# Nanobody substitutions against a snake C-type lectin

The target is C-type lectin domain family 4 member K-like, from Colubroidea.

Target sequence: MAYEGHLYLLHDQLGIQLQIKDYCQGQKAALISSISEEEEKFLEEELKKKKQGPYFIGLVYRYNTGNWQWYDIGNVPEKQYWKPGEEHNTRKGLCAGIQNECLTPLKCWVVMECFKPGRGICKQKPVAKWMT

Starting nanobody (the binder), numbered sequentially: EVQVVESGGGLVQPGGSLRLSCAASGFDFDDEDIYLGWYRQAPGNQHERVAIINSLGETYYPDSVKGRFTISRDNAKNTGYLQMNSLKSEDTAVYYCAAWDQFGAEPEYWGQGTQVTVSS

A model of the two together, with the target as the first chain:
């Protein structure tokens, strides 16, 4: 599926977050990271069509900083779209995902265990060739 | 300089056991964000991830080795281990230890590999 010049793949086969990252890389994409508000709205609408979830994103709880950070660049997101109360789960081994059965727009992030099977979202990298 | 060196490979009969070691230098396994993994590659095949352990000691194994292989780590010695039991001929491969930060997209540090051969 496409949105604003990017391609997104939903990986519906269950795997731990690392397996989802590996799958995305094999598809010449990456586990989705640094999600904008408009991207979040798009993804939430697409995931409503799914009967099962949640879907891993690239947000990881870093215990030594006490923050939720994007796996690739390490930033703490300025806007966070947690289902109320989920962000208070703060222990080692936690990842995040977007819930398909979500009642409140922009509050659909849930905590997932990084080493438990889940689904995932890949975002295709920009084609560097078009930039030169 | 960061290095990862495997050892413990060899020839073993089907049903046998081997224990591989992964010695790391140039970084500290006490870093809570370091993952360890074991990969294998048979001739003509792609790398296969056969074991992962995170800083909490949580592990993952593909079905092909689950119940037969056990990964462990000793952070005080900067060493990881792979215990391989009930070995089969299809386990014949070069085995690689790898290390990476969980925020990385892929393994950063790889060893040279150690040969494991399972043959009668």
């Amino acid at each position: 599926m496409a949105y604003e010049g990017h391609l997104y793949l939903l990986h519906d086969q269950l795997g731990i977050q690392l397996q989802i990252k590996d799958y995305c890389q094999g598809q010449k994409a990456a586990l989705i990271s640094s999600i904008s508000e408009e991207e979040e709205k798009f993804l939430e609408e697409e995931l409503k069509k799914k009967k099962q979830g949640p879907y891993f994103i690239g947000l990881v709880y870093r215990y030594n900083t006490g923050n939720w950070q994007w796996y690739d660049i390490g930033n703490v997101p300025e806007k966070q779209y947690w289902k109320p109360g989920e962000e208070h789960n703060t222990r080692k081994g936690l990842c995040a995902g977007i819930q398909n059965e979500c009642l409140t727009p922009l509050k659909c992030w849930v905590v997932m265990e990084c080493f438990k099977p889940g689904r995932g979202i890949c975002k295709q990298k920009p084609v560097a060739k078009w930039m030169t | 300089e960061v290095q990862v060196v495997e050892s413990g490979g060899g020839l073993v009969q089907p049903g046998g056991s081997l224990r591989l070691s992964c010695a790391a230098s140039g970084f500290d396994f006490d870093d809570e964000d370091i993952y360890l993994g074991w990969y294998r590659q048979a001739p003509g095949n792609q790398h296969e991830r056969v074991a992962i352990i995170n800083s909490l000691g949580e592990t993952y194994y593909p079905d092909s080795v689950k119940g037969r292989f056990t990964i462990s780590r000793d952070n005080a010695k900067n060493t990881g281990y792979l215990q391989m039991n009930s070995l089969k001929s299809e386990d014949t491969a070069v085995y690689y230890c790898a290390a990476w930060d969980q925020f990385g997209a892929e393994p950063e540090y790889w060893g040279q590999g150690t040969q494991v051969t399972v043959s009668s």

All structures and binding outcomes here are computed predictions, not laboratory measurements.

## N54F/W100L/G104E

What is the likely effect of N54F/W100L/G104E? Likely a loss in binding. In the starting design, our first baseline, the binder's Asn54 rests on target Phe115 and its Trp100 on target Leu18, while its Gly104 grazes the surface. The mutant cannot be placed reliably, so the cause is unresolved and all three substitutions are dropped.

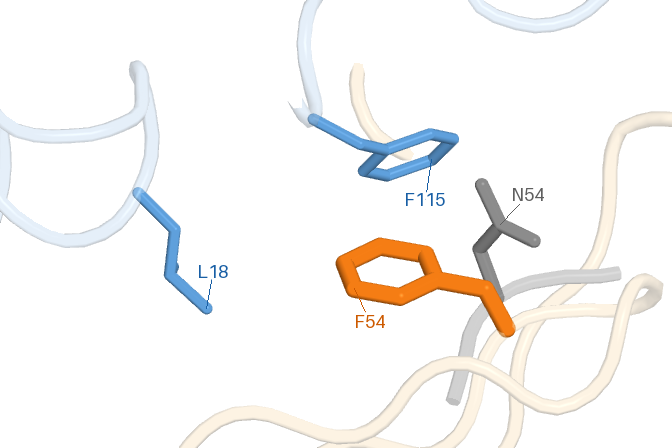
N54F beside target Leu18 and Phe115, with the old side chain gray, the new one orange and target residues blue. Only one of the repeated predictions is pictured each time, with dashes for its possible hydrogen bonds; the discussion ignores those that don't recur across predictions.

## E58R

Is the predicted effect of E58R on affinity positive, negative, or null? Negative. Glu58 in CDR2 lies against target Phe115, near the like charge of target Glu113. Reversing the charge looks attractive, yet the mutant has no dependable pose to explain the loss. Glu58 stays.

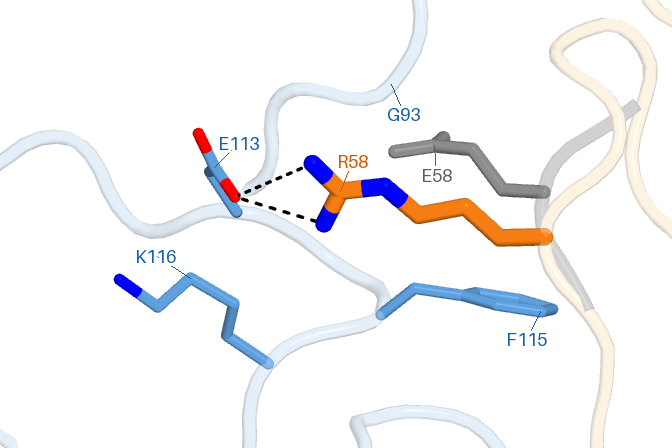
E58R with target Gly93, Glu113, Phe115 and Lys116.

## Q102R

After Q102R, is the binder expected to attach better? Yes, it is. Like the glutamine, Arg102 in CDR3 hydrogen-bonds through its backbone to target Lys21, but it also reaches target Val60 and bonds to the backbone of target Tyr61. Its greater length plausibly helps. Binder Glu32 also gains contacts with target Arg62 and Tyr63. This mutant becomes the baseline.

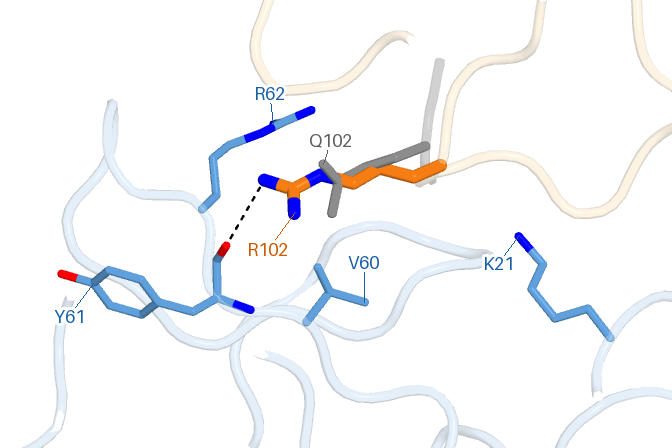
Q102R with target Lys21, Val60, Tyr61 and Arg62.

## E32Q/D33Q/F103M

What is E32Q/D33Q/F103M likely to do? Likely weaken binding greatly. In CDR1, Glu32 hydrogen-bonds to target Tyr63 and Asn64, and Asp33 forms a salt bridge with target Arg62. Phe103 in CDR3 covers target Val60, Arg62, Gln69, Trp70 and Tyr71. Removing both charges and the ring may undermine this patch, though no trustworthy pose emerges. The baseline stands.

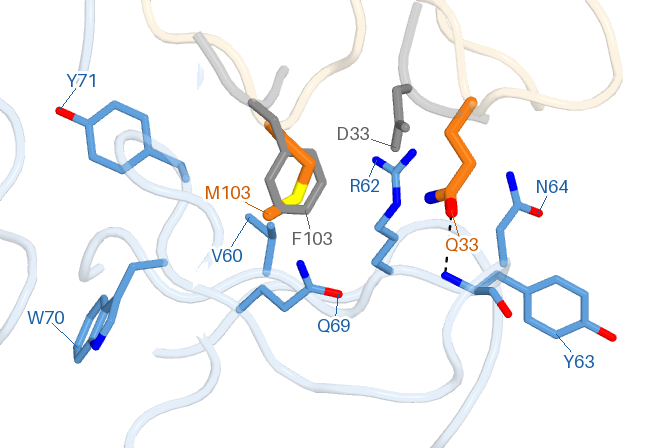
F103M and D33Q with target residues including Val60, Arg62 and Tyr71.

## Y35F/I53W/F103E

Does Y35F/I53W/F103E raise predicted affinity, lower it, or neither? It lowers it sharply. In the baseline, binder Tyr35 leans on target Phe115, which binder Ile53 only brushes. Replacing the binder's Phe103 ring with an acid probably sacrifices packing, but the mutant's placement is uncertain and blame cannot be assigned. It is discarded.

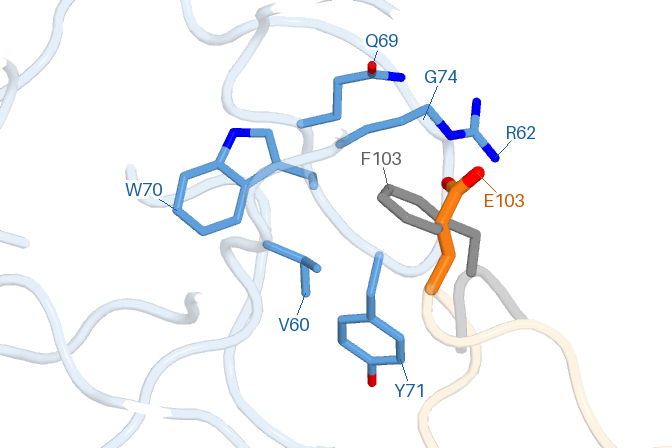
F103E laid onto the earlier pose, with target residues including Val60, Arg62 and Tyr71.

## L56D/R102Y/F103V

Is the binder predicted to hold on better with L56D/R102Y/F103V? No, less well. Asp56 in CDR2 loses the leucine's contact with target Lys92. Binder Tyr102 touches target Val60 and Arg62 without the arginine's hydrogen bonds. The pose shifts, and binder Val103 meets target Cys114 instead of the phenylalanine's patch. None is kept.

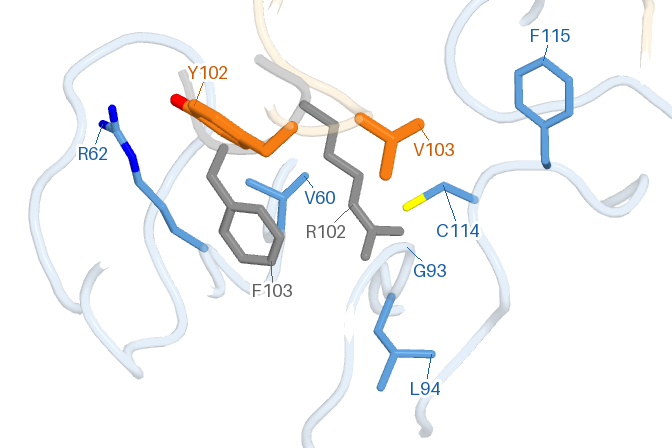
F103V and R102Y, with the old binder laid onto the new pose, near target Val60, Arg62, Cys114 and Phe115.

## L56F/Y60H/E108K

What is the likely result of L56F/Y60H/E108K? Likely a gain in binding. Binder Phe56 keeps the contact with target Lys92 and adds target Gly93, perhaps because a ring is broader. His60 in CDR2 retains target Ile16 but gives up the tyrosine's contacts with target Gln19 and Phe115. Binder position 108 makes no lasting contact either way. All three carry forward, their separate contributions unknown.

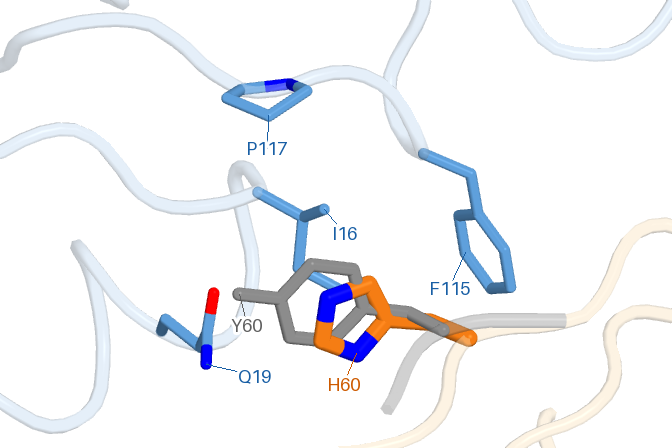
Y60H with target Ile16, Gln19, Phe115 and Pro117.

## N54M/T59F

Is the computed effect of N54M/T59F on affinity positive, negative, or null? Strongly negative. In CDR2, Met54 sits on target Phe115 as the asparagine does, and position 59 only skims that ring before and after. Small contact changes elsewhere do not explain so large a loss. The baseline is unchanged.

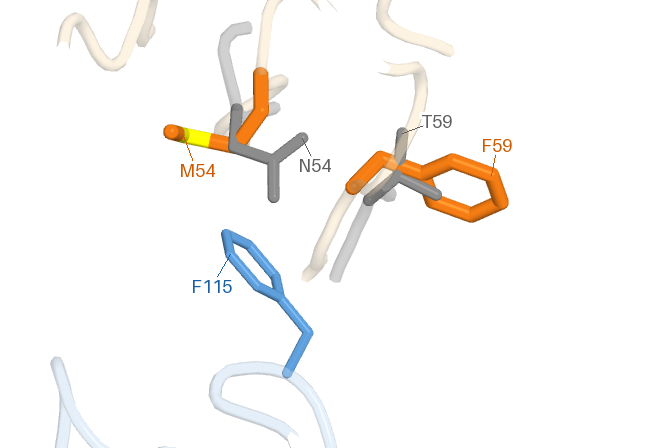
N54M and T59F with target Phe115.

## E58D/E106P

After E58D/E106P, is tighter attachment predicted? Yes. Binder Asp58 still touches target Phe115, but its shorter side chain no longer lies near target Glu113, which may ease repulsion. At CDR3 position 106, neither glutamate nor proline makes a persistent contact here. Both substitutions enter the baseline, with the credit undivided.

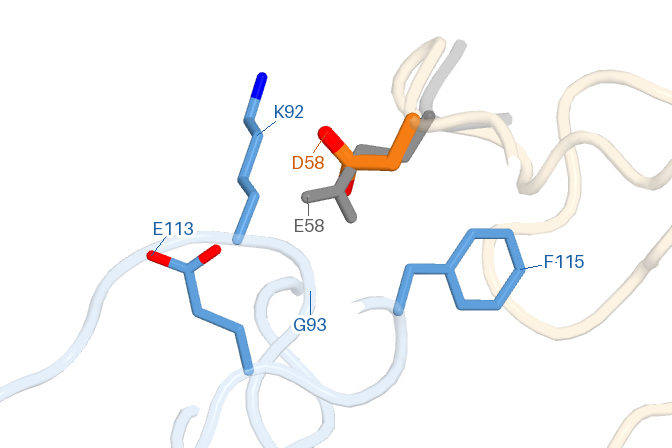
E58D with target Lys92, Gly93, Glu113 and Phe115.

## W100I/G104N/P107K

How is W100I/G104N/P107K likely to affect binding? Likely by strengthening it. In CDR3, Ile100 takes the tryptophan's place on target Leu18, position 104 remains marginal, and position 107 stays free. Framework Arg49 trades target Leu18 and a salt bridge with target Asp22 for target Ile16 and Gln19. These contacts offer no clear explanation. All three are kept.

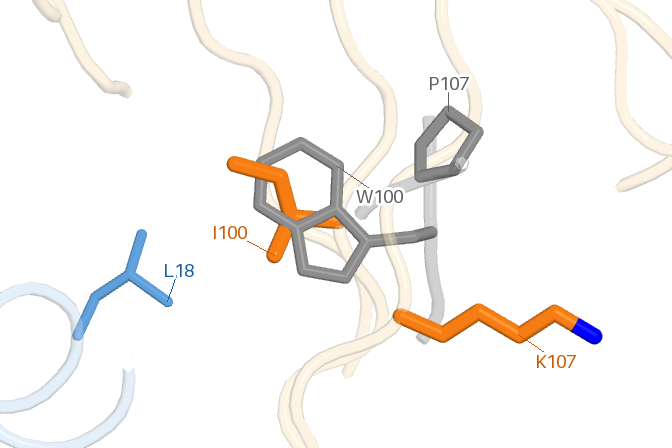
W100I and P107K with target Leu18.

## H60L

Does H60L move predicted affinity up, down, or not at all? Far down. In the current baseline, binder His60 spans target Ile16, Phe115 and Pro117, whereas leucine reaches only Ile16. This suggests that the flat, compact ring fits here better than a branched chain. His60 stays.

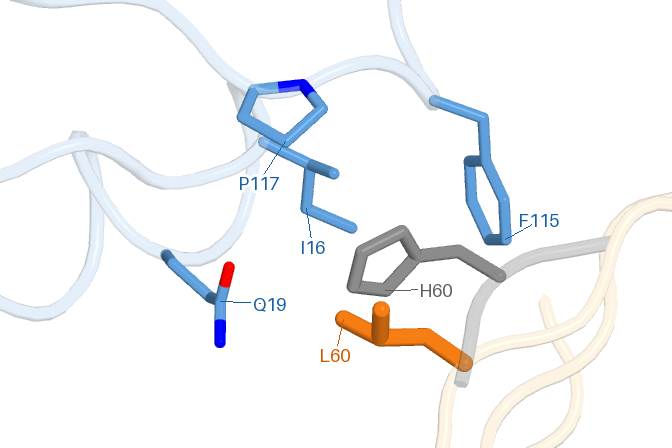
H60L with target Ile16, Gln19, Phe115 and Pro117.

## E32T/D33Q

Is the binder expected to attach better with E32T/D33Q? No, much less well. Binder Thr32 touches target Tyr63 but lacks the glutamate's hydrogen bonds to that loop. Binder Gln33 still meets target Arg62 but, being neutral, cannot form the salt bridge. Either loss could matter, and both acids are retained.

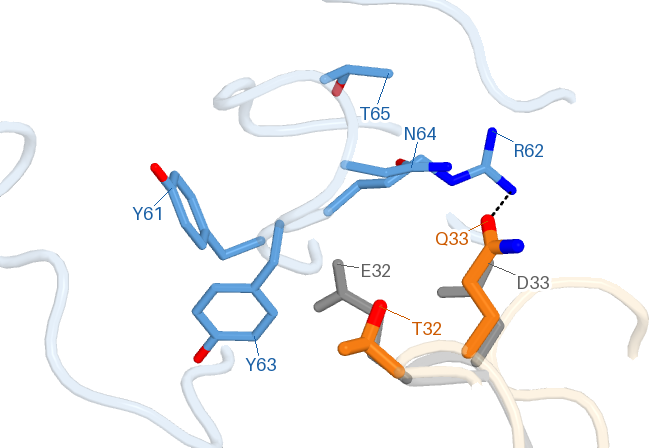
E32T and D33Q with target Tyr61 through Thr65.

## D33K/D58E

What is the likely effect of D33K/D58E? Likely a large loss in binding. Binder Lys33 loses the salt bridge to target Arg62, plausibly through repulsion, although binder Glu32 picks one up. Binder Arg102 also loses its bond to target Tyr61. Binder position 58 stays on target Phe115, so the charge reversal is the stronger suspect. Neither substitution is kept.

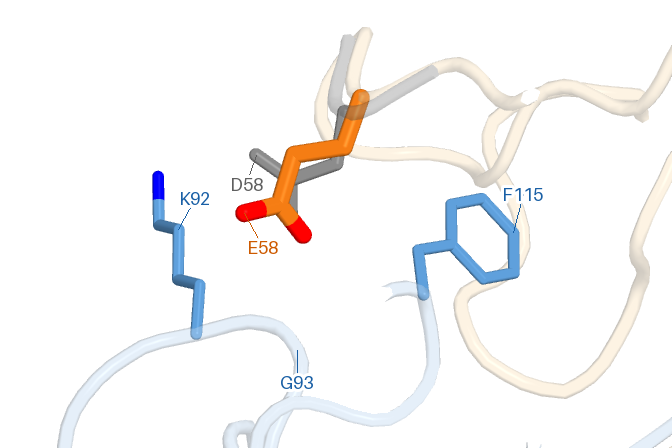
D58E with target Lys92, Gly93 and Phe115.

## D33E/F103D/N104L

Is the modelled effect of D33E/F103D/N104L on affinity positive, negative, or null? Negative. Binder Glu33 hardly engages target Arg62, suggesting that length matters as well as charge. Binder Asp103 takes over that salt bridge but forfeits the ring's broad packing, and binder Leu104 loses a faint contact with target Tyr71. The baseline stands.

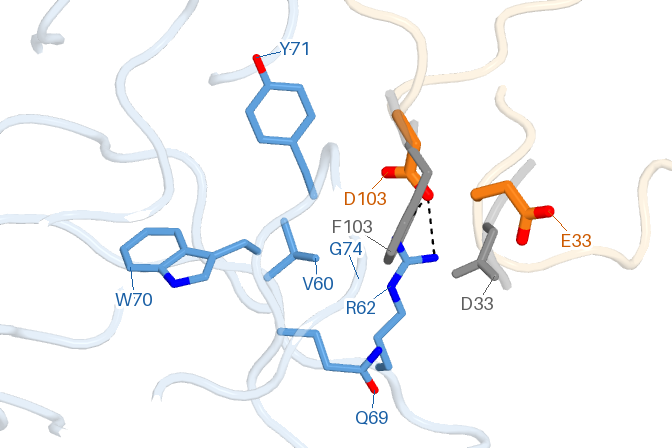
F103D and D33E with target residues including Val60, Arg62 and Tyr71.

## F56L/H60W/I100L

After F56L/H60W/I100L, is a firmer hold predicted? No, a weaker one. Binder Leu56 keeps target Lys92 but loses target Tyr63, which the baseline's ring now touches. Binder Trp60 exchanges target Phe115 and Pro117 for a hydrogen bond to target Gln19, and binder Leu100 scarcely reaches target Leu18. The lost packing may outweigh the new bond. All three are dropped.

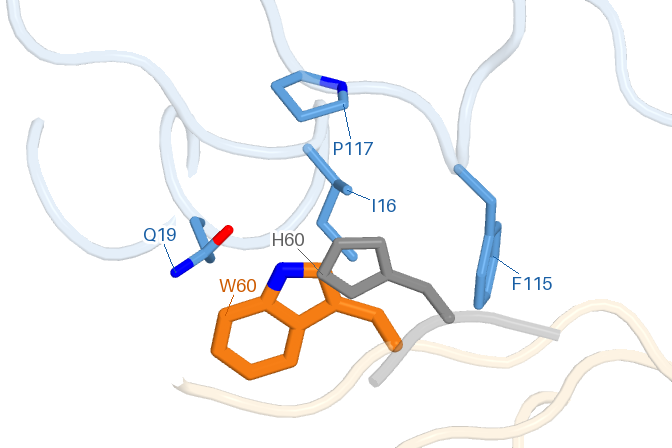
H60W with target Ile16, Gln19, Phe115 and Pro117.

## S55A/I100L

What is S55A/I100L likely to do? Likely weaken binding. CDR2 position 55 has no stable contact either way. Binder Leu100 again slips off target Leu18, while binder Arg49 returns to target Leu18 and Asp22. Isoleucine's shape may fit better, although I100L is never tested alone. The baseline remains.

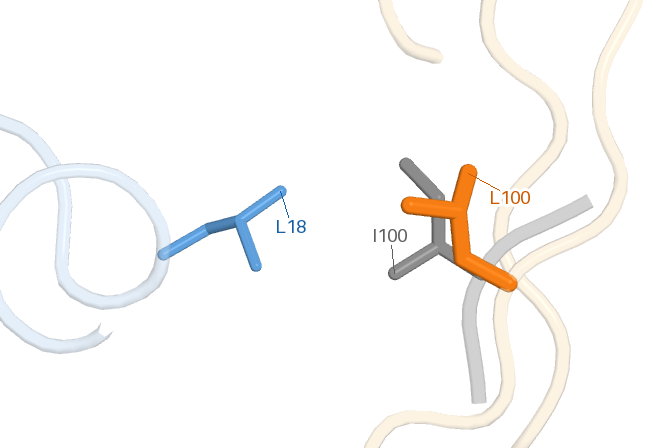
I100L with target Leu18.

## The resulting design

The best design carries L56F/E58D/Y60H/W100I/Q102R/G104N/E106P/P107K/E108K. It is predicted to bind far better than the start, with a confidently modelled interface.

Final sequence: EVQVVESGGGLVQPGGSLRLSCAASGFDFDDEDIYLGWYRQAPGNQHERVAIINSFGDTHYPDSVKGRFTISRDNAKNTGYLQMNSLKSEDTAVYYCAAIDRFNAPKKYWGQGTQVTVSS

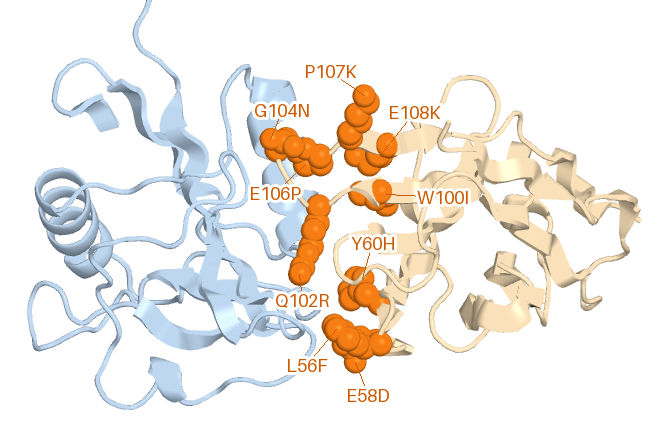
The final complex, with the target pale blue, the binder pale orange and side chains differing from the start as orange spheres.

## What this target wants

Around target Arg62, the predictions favor a binder with Glu32 to hydrogen-bond the adjoining loop, the short acid Asp33 for the salt bridge, Arg102 to reach the target backbone, and aromatic Phe103 for broad packing.

Around target Phe115, they favor the binder's Tyr35, Ile52 and Asn54, a short Asp58 and the compact ring of His60. Binder Phe56 suits target Tyr63 and Lys92, and binder Ile100 suits target Leu18. In the final model, binder Pro106 also meets target Gln25, and binder Lys108 pairs with target Asp22.

The predictions disfavor binder Arg58 and Leu60, each tested alone. Combined substitutions also argue, less directly, against altering the binder's Glu32 or Asp33, removing its Phe103 ring, enlarging its Asn54, or placing leucine at position 100.